Nanobody mutations against the 14-3-3-like protein GF14 iota isoform X1 from Camelina sativa

Target, the 14-3-3-like protein GF14 iota isoform X1 (possibly one domain of it): MSSSGSDKERETFVYMTKLSEQAERYDEMVETMKKVARVNSELTVEERNRLSVGYKNVIRARRASWKIMSSIKQNEECKGNESNVKHIKGYRQKVEDELANICQDILKPH
Starting nanobody, numbered straight along the chain as shown: QVQLVESGGGLVQSGDSLRLSCTASGRFSYTDSVGWYRQAPGKRRELVADIDDDGITNYADSVKGRFTISRDNTKDTVYLQMNSLKPEDTAVYYCNAKYALGRLEYWGKGTQVTVSS

The two are predicted to dock like this:
Amino acid sequence: MSSSGSDKERETFVYMTKLSEQAERYDEMVETMKKVARVNSELTVEERNRLSVGYKNVIRARRASWKIMSSIKQNEECKGNESNVKHIKGYRQKVEDELANICQDILKPH
Amino acid sequence: QVQLVESGGGLVQSGDSLRLSCTASGRFSYTDSVGWYRQAPGKRRELVADIDDDGITNYADSVKGRFTISRDNTKDTVYLQMNSLKPEDTAVYYCNAKYALGRLEYWGKGTQVTVSS
Repeated sequence: MSSSGSDKERETFVYMTKLSEQAERYDEMVETMKKVARVNSELTVEERNRLSVGYKNVIRARRASWKIMSSIKQNEECKGNESNVKHIKGYRQKVEDELANICQDILKPH
Repeated sequence: QVQLVESGGGLVQSGDSLRLSCTASGRFSYTDSVGWYRQAPGKRRELVADIDDDGITNYADSVKGRFTISRDNTKDTVYLQMNSLKPEDTAVYYCNAKYALGRLEYWGKGTQVTVSS
């Protein structure tokens, strides 16, 4: 074999990360880049920068979702729609939990 | 864990300026906001200024027009330019970083600012 199976697998994940970045599919980009990190070597500087771009975009999307839900919540409060406010709070908390998990992942040593 | 290190505090005269710096261990670009709080002896800690990831700033009324917050994500550093300092600005100034809409929050050890009349 000219290279190990893990080297070829890593090369495929790196290529797929580049494709997902070009396609603006940032959740997939981050998950694929994590697979690169699990395969037998540390990330290069370029790969770390790419992962950083991915994380920034997934965070930005969750913040945007949170802002939209907060605006909708305020409108429903003004209308007195208490049942809808409760639903919006629950959905907004799901986004908050996702964002917290993403940030904890970023802030871990490694 | 994010480590925040403040610098730039000191003893100055009323009317003087100081610039505080806070440097993070390389993660400010992911913050929701970074900012400065202060605590004078016998008082509760209060917000001085913060700046979010879009660059939108927020200031305490007592410092508006005198203090300017800015950030440089390439250096993972946040600055507080303090002009026209008054004795009532005397406090320990703390750097603060918030992630995940406030779910994760980190503080520096603080830097003393003392303004004599």

Nobody has measured how tightly any of these designs bind; the structures and the outcomes alike are computed predictions.

1. The first design combined R27D and Y106H, in CDR1 and CDR3. Together they were predicted to diminish binding, so the starting nanobody remained the best design so far. The side chain of Arg27 had hydrogen-bonded to the backbone of the target's Ile106 and rested against Ile106 and Leu107. Asp27 formed a salt bridge with the target's Lys56 instead, and His106 kept only a trace of Tyr106's contact with Leu107. A likely reason is that one new charge pair did not repay the lost nonpolar contact, though the two mutations cannot be separated.

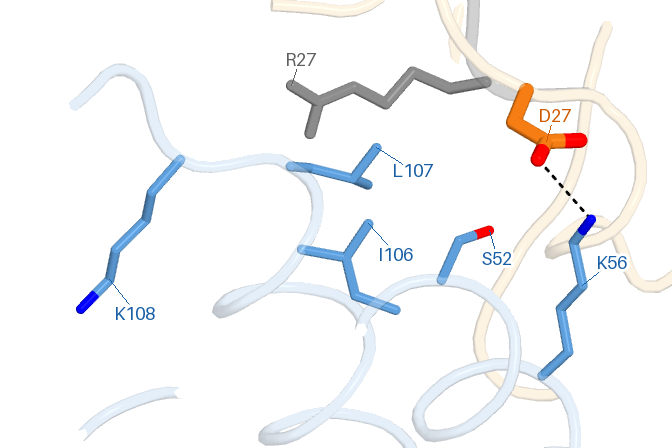
Close-up of R27D, with the old side chain in gray, the new one in orange and target residues including Lys56, Ile106 and Leu107 in blue. Only one of the repeated predictions is pictured each time, with dashes for its possible hydrogen bonds; the discussion ignores those that don't recur across predictions.

2. Next came A100V, in the middle of CDR3. The calculation strongly disfavored it, and Ala100 was kept. In the best design so far, this small residue sat against the target's Leu99, Ala100 and Cys103. The model could not place Val100 reliably, so its contacts cannot be read. Valine is only modestly larger than alanine and just as nonpolar, which suggests that size was the problem and that there is little spare room here.

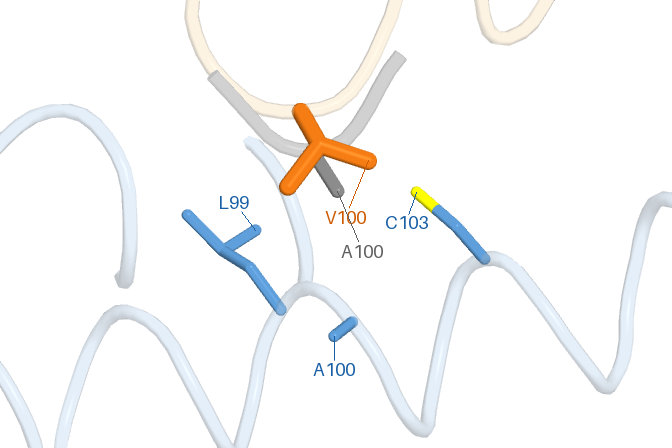
Close-up of A100V beside the target's Leu99, Ala100 and Cys103.

3. The third design made one CDR1 mutation, T31S. Predicted binding stayed about the same, and the best design so far kept Thr31. The contact at this position is a hydrogen bond from the binder's own backbone to the target's Arg63, and it was present with either residue. Serine is also small and carries the same hydroxyl group, so it is unsurprising that the exchange made little difference.

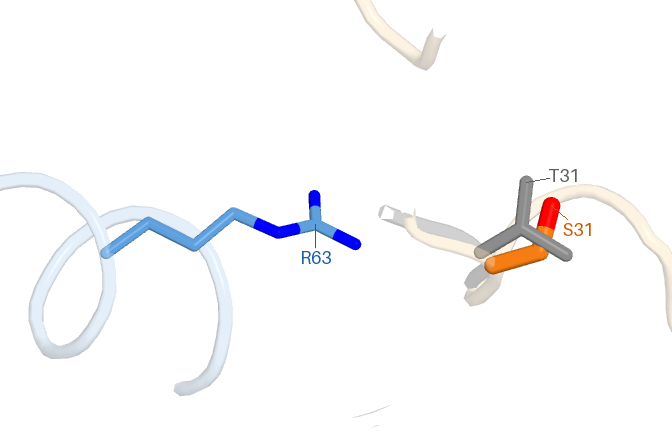
Close-up of T31S beside the target's Arg63.

4. Two mutations were then made together, D54I in CDR2 and A100F in CDR3. The pair was predicted to diminish binding by a wide margin and was not carried forward. Asp54 had formed a salt bridge with the target's Lys67, while the binder's Ala100 sat against Leu99, Ala100 and Cys103. Neither new residue could be placed reliably. Phenylalanine is far bulkier than alanine, so crowding at position 100 may have contributed, but isoleucine also removed a negative charge, and this design cannot divide the blame.

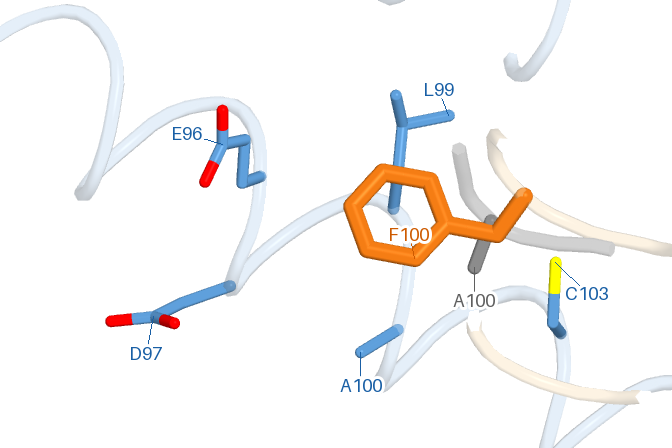
Close-up of A100F beside the target's Glu96, Asp97, Leu99, Ala100 and Cys103.

5. S29Q and Y30F, neighbors in CDR1, were tested as a pair. The calculation favored them, and both were carried into a new best design so far. Residue 29 touched the target only lightly before and after. Tyr30 had hydrogen-bonded to the target's Ser52 and packed on Tyr55, Lys56, Ile59 and Ile106. Phe30 gave up that hydrogen bond but kept all the packing and added contact with Ser52, while its backbone still bonded to Arg63. Perhaps a purely nonpolar ring suits this spot, although the share owed to Gln29 is unknown.

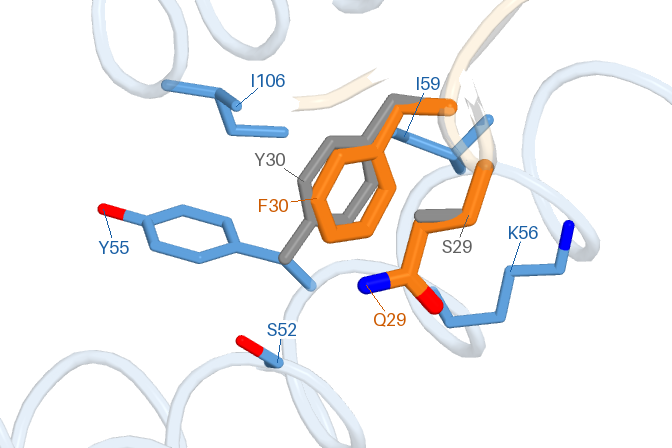
Close-up of Y30F and S29Q beside the target's Ser52, Tyr55, Lys56, Ile59 and Ile106.

6. L104E, near the end of CDR3, was the only mutation in the next design. It was predicted to diminish binding, and Leu104 stayed. The leucine had packed on the target's Cys103 and Gln104, whereas Glu104 leaned on Leu107. Two neighboring contacts also disappeared: the binder's Val2 with Leu107, and its Tyr99 with Cys103. A charged side chain is probably a poor replacement for a nonpolar one on this largely uncharged patch.

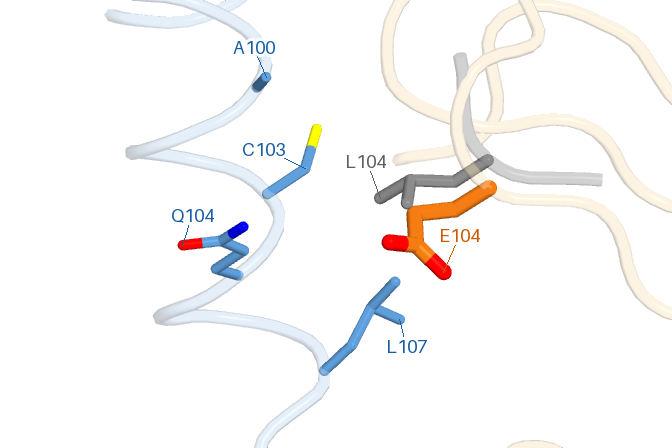
Close-up of L104E beside the target's Ala100, Cys103, Gln104 and Leu107.

7. Position 31 in CDR1 was revisited with T31I. This time the calculation disfavored the change, and Thr31 was retained. The backbone hydrogen bond to the target's Arg63 survived, so the loss did not come from there. The binder's Val2, in the framework, no longer packed on Leu107. Isoleucine is larger than threonine and lacks its hydroxyl group, and either difference could matter, but the contacts at residue 31 itself do not settle it.

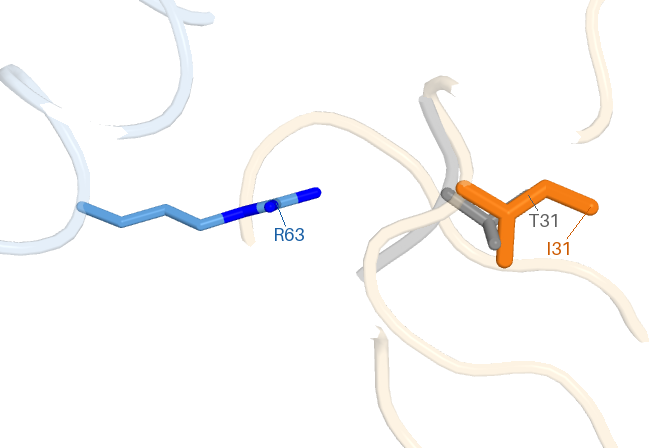
Close-up of T31I beside the target's Arg63.

8. The next design carried F28L, again in CDR1. It was predicted to boost binding, and Leu28 joined Gln29 and Phe30 in the best design so far. Neither Phe28 nor Leu28 made a steady contact with the target, so the interface offers no direct explanation. An indirect effect on the shape of the loop is possible, but nothing in the contacts demonstrates it.

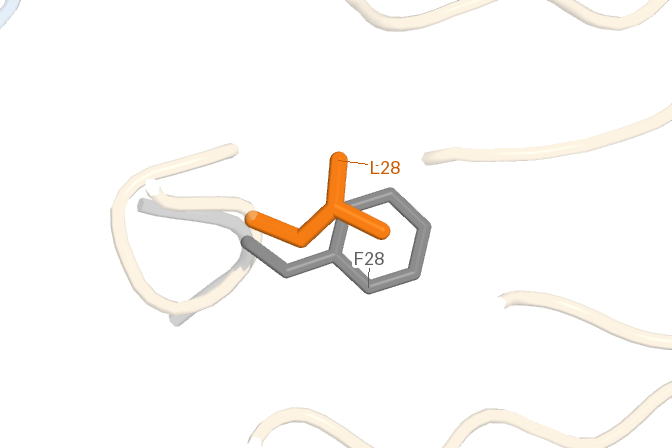
Close-up of F28L, with no target residue close enough to be drawn.

9. F30I and D32L were introduced together, both in CDR1. The calculation came out heavily against the pair, and neither was kept. Phe30 had covered the target's Ser52, Tyr55, Lys56, Ile59 and Ile106, but Ile30 reached only Ile59 and Ile106. Asp32 had held a salt bridge with Arg63, and Leu32 hardly met that residue. Contacts from Gln29, Leu104 and Tyr106 were lost too. Losing both an aromatic ring and a negative charge facing an arginine plausibly explains the result, without showing which cost more.

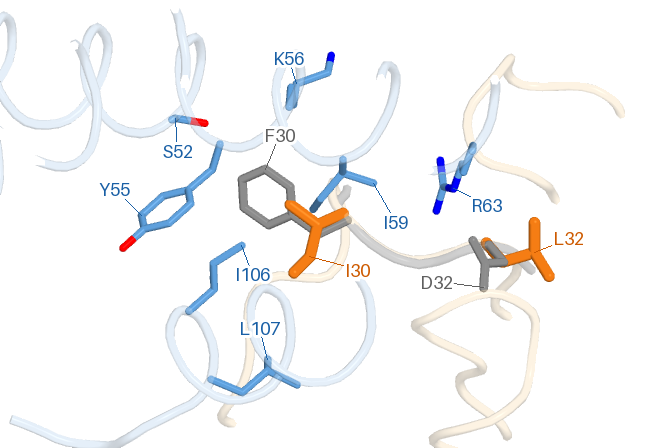
Close-up of F30I and D32L beside target residues including Ser52, Tyr55, Lys56, Ile59, Arg63 and Ile106.

10. E105Q, in CDR3, was tested alone. It left predicted binding essentially unchanged, and the best design so far kept Glu105. Neither residue made a steady contact with the target, which fits the neutral outcome. Elsewhere, the binder's Asp53 gained a salt bridge with the target's Arg60 and packing on Arg63, yet these additions brought no visible benefit.

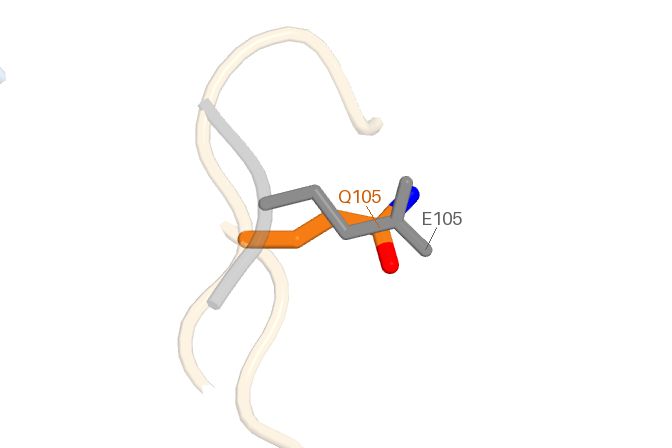
Close-up of E105Q, with no target residue close enough to be drawn.

11. This design paired F30Y, which restored the original CDR1 tyrosine, with A100M in CDR3. The two were predicted to diminish binding severely, and Phe30 and Ala100 both stayed. Neither new residue could be placed with confidence, so there are no new contacts to compare. Methionine is much longer than alanine, and a shortage of space against the target's Leu99, Ala100 and Cys103 is a reasonable suspicion, but F30Y may have contributed.

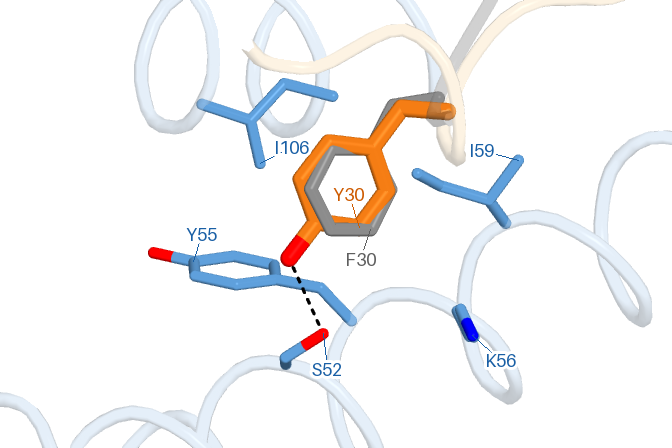
Close-up of F30Y beside the target's Ser52, Tyr55, Lys56, Ile59 and Ile106.

12. L101I, also in CDR3, followed. The calculation saw no real difference, and Leu101 was kept. Both residues packed on the target's Trp66 and Leu99, and the binder's Asp53 picked up packing on Arg63. Leucine and isoleucine are equally nonpolar and equal in size, differing only in where they branch, so this position probably tolerates either.

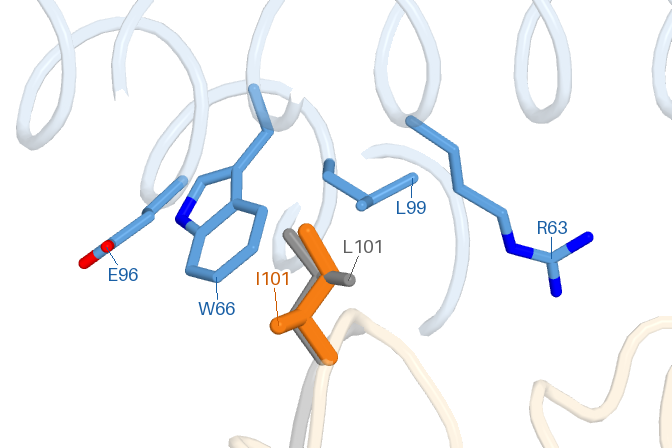
Close-up of L101I beside the target's Arg63, Trp66, Glu96 and Leu99.

13. Q29D in CDR1 and Y99V in CDR3 were tried together. Predicted binding fell sharply, and neither mutation was carried forward. Gln29 had made a backbone hydrogen bond to the target's Lys56, and the binder's Tyr99 had packed on Cys103 and Leu107. Neither replacement was placed reliably. Valine is much smaller than tyrosine and has no ring, so lost coverage at position 99 may be part of the answer, but the effect of Q29D cannot be separated out.

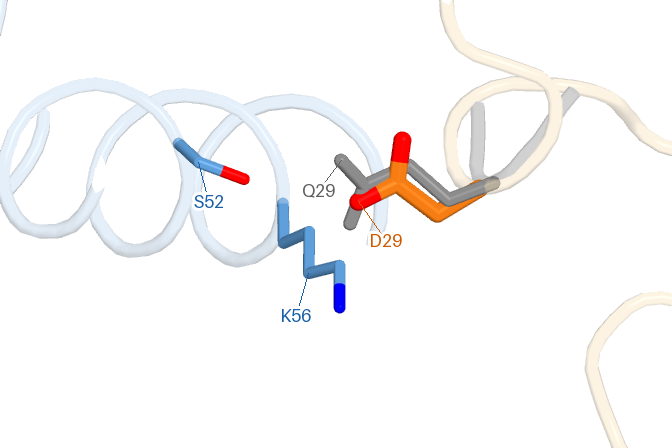
Close-up of Q29D beside the target's Ser52 and Lys56.

14. Position 27 in CDR1 came up again, now with R27N. The calculation favored this mutation, and Asn27 became part of a new best design so far. Arg27 had been packing on the target's Ile106 and Leu107, and the shorter, uncharged Asn27 kept both contacts. The binder's Asp53 also gained packing on Arg63. Perhaps a neutral side chain is more at ease beside two nonpolar residues than a charged one.

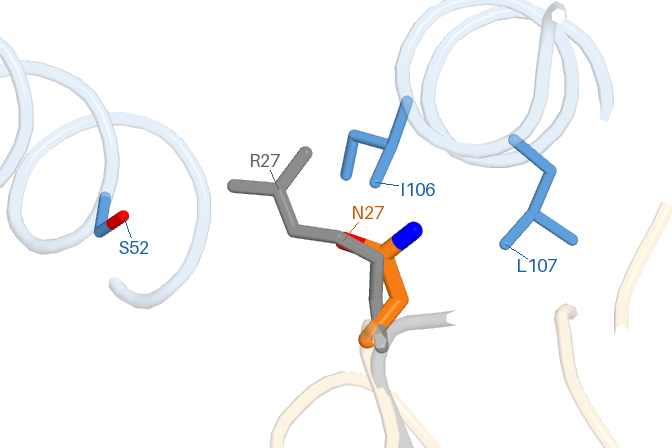
Close-up of R27N beside the target's Ser52, Ile106 and Leu107.

15. T31L put a third replacement at position 31. It was predicted to diminish binding greatly, and Thr31 remained. The backbone hydrogen bond to the target's Arg63 was again intact. Gln29 gained a hydrogen bond to Ser52 but lost its backbone bond to Lys56, and Asp53 lost its salt bridge with Lys56. Leucine, like isoleucine before it, is bulkier than threonine and has no hydroxyl group, so the site seems to prefer something small and polar.

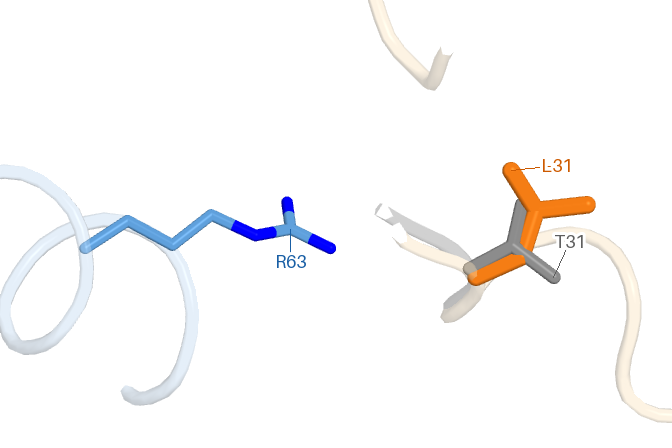
Close-up of T31L beside the target's Arg63.

16. Y99L and L104Q, both in CDR3, made up the next design. The calculation strongly disfavored the pair, and Tyr99 and Leu104 were kept. Leu99 still packed on the target's Cys103 and Leu107, but Gln104 made only faint contact where Leu104 had packed on Cys103 and Gln104. Val2, Asn27 and Gln29 each lost a contact as well, although Asp54 gained a salt bridge with Lys67. The polar glutamine probably suited its surroundings less well than leucine, while the cost of losing the tyrosine ring remains unresolved.

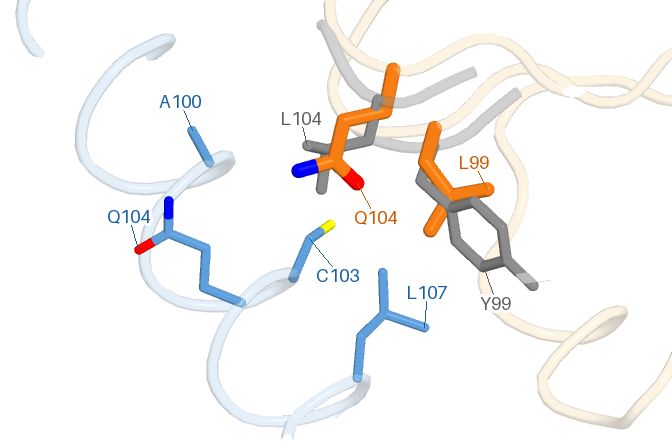
Close-up of L104Q and Y99L beside the target's Ala100, Cys103, Gln104 and Leu107.

17. Another pair followed, D53W in CDR2 and L101Y in CDR3. It was predicted to diminish binding, and the best design so far was unchanged. Asp53 had formed salt bridges with the target's Lys56 and Arg63. Trp53 packed on Arg63 and Lys67 but could form no salt bridge. Tyr101 kept Leu101's contacts with Trp66 and Leu99. The missing negative charge is the likelier cause, though L101Y was not tested by itself.

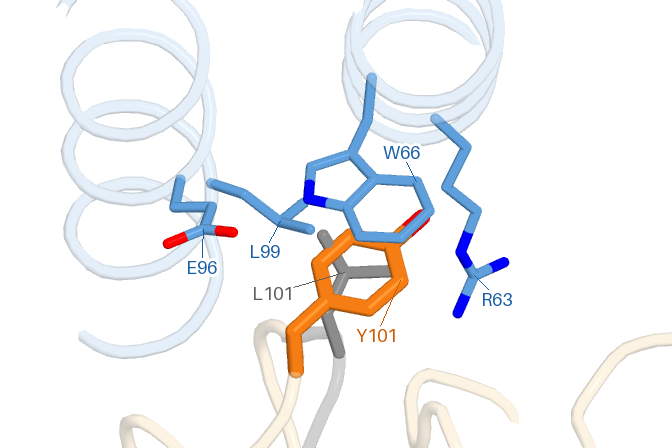
Close-up of L101Y beside the target's Arg63, Trp66, Glu96 and Leu99.

18. F30Y returned, this time alongside A100Q. The calculation disfavored the combination, so Phe30 and Ala100 stayed. Tyr30 regained a hydrogen bond to the target's Ser52 and kept most of Phe30's packing. Gln100 touched the target's Ala100 and Cys103 but lost Leu99. Val2's packing on Leu107 and Asp53's salt bridge with Lys56 were also gone. Glutamine is larger and more polar than alanine, which may have hurt, but the tyrosine could share the responsibility.

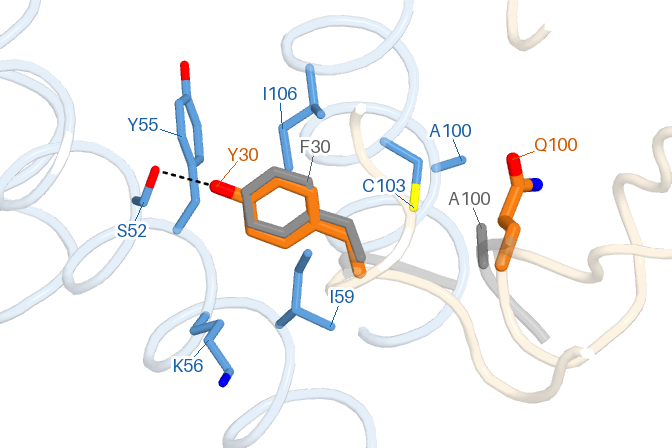
Close-up of F30Y and A100Q beside target residues including Ser52, Tyr55, Lys56, Ala100, Cys103 and Ile106.

19. D53L changed CDR2 alone. It was predicted to diminish binding, and Asp53 was retained. The aspartate's salt bridges with the target's Lys56 and Arg63 disappeared, leaving Leu53 with only weak contact to Ile59, Arg60 and Arg63. Backbone hydrogen bonds from Gln29, Phe30 and Thr31 were lost as well. The simplest reading is that an uncharged side chain cannot replace an acidic one facing these basic residues.

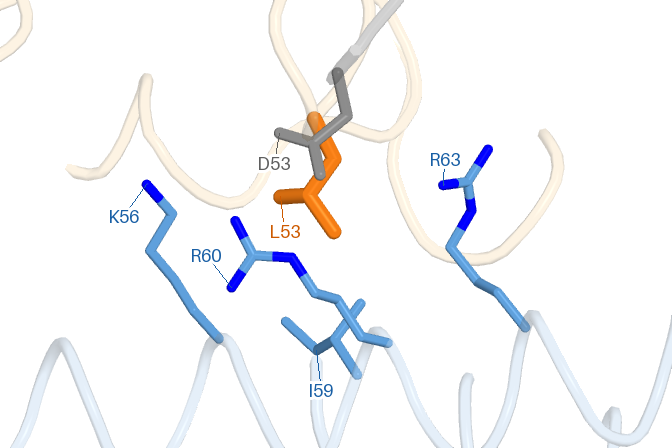
Close-up of D53L beside the target's Lys56, Ile59, Arg60 and Arg63.

The overall best design therefore carried R27N, F28L, S29Q and Y30F, all in CDR1, and was predicted to bind far better than the starting nanobody: QVQLVESGGGLVQSGDSLRLSCTASGNLQFTDSVGWYRQAPGKRRELVADIDDDGITNYADSVKGRFTISRDNTKDTVYLQMNSLKPEDTAVYYCNAKYALGRLEYWGKGTQVTVSS

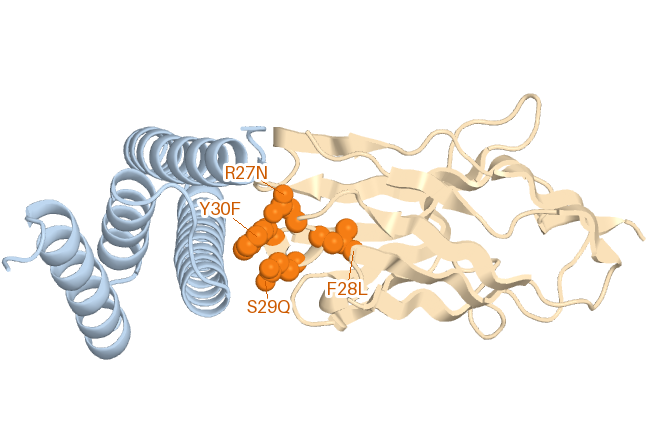
The whole final complex, with the target in pale blue, the binder in pale orange and the side chains that differ from the start as orange spheres.

Taken together, the predictions favor a binder that meets two kinds of surface on this target. The first is mostly nonpolar, formed by Trp66, Leu99, Ala100, Cys103, Ile106 and Leu107. CDR3 covers much of it, and position 100 there should stay as small as alanine: valine alone was strongly disfavored, and every larger residue tried in a pair also lost. Position 101 accepts leucine or isoleucine. Position 104 favors leucine over glutamate, and probably over glutamine. Tyrosine looks the safer choice at 99 and 106, but its replacements were only ever tested alongside other mutations.

The second surface is basic, centered on Lys56 and Arg63. Aspartate at position 53 suits it, since leucine alone diminished predicted binding. Asp32 probably helps in the same way, though it was changed only together with Phe30.

In CDR1, position 31 favors a small hydroxyl residue, threonine or serine, over isoleucine or leucine. Position 27 favors asparagine over arginine; aspartate there lost its nonpolar contacts and fared worse, although in a pair. Phenylalanine at position 30 appears to suit the area around Ser52, Tyr55, Lys56, Ile59 and Ile106, but its advantage over tyrosine was never isolated. Leucine at position 28 was favored for reasons the contacts do not reveal.

For a next design, then, the predictions favor keeping the acidic residues that face Lys56 and Arg63, keeping the nonpolar CDR3 contacts, and avoiding extra bulk at positions 31 and 100.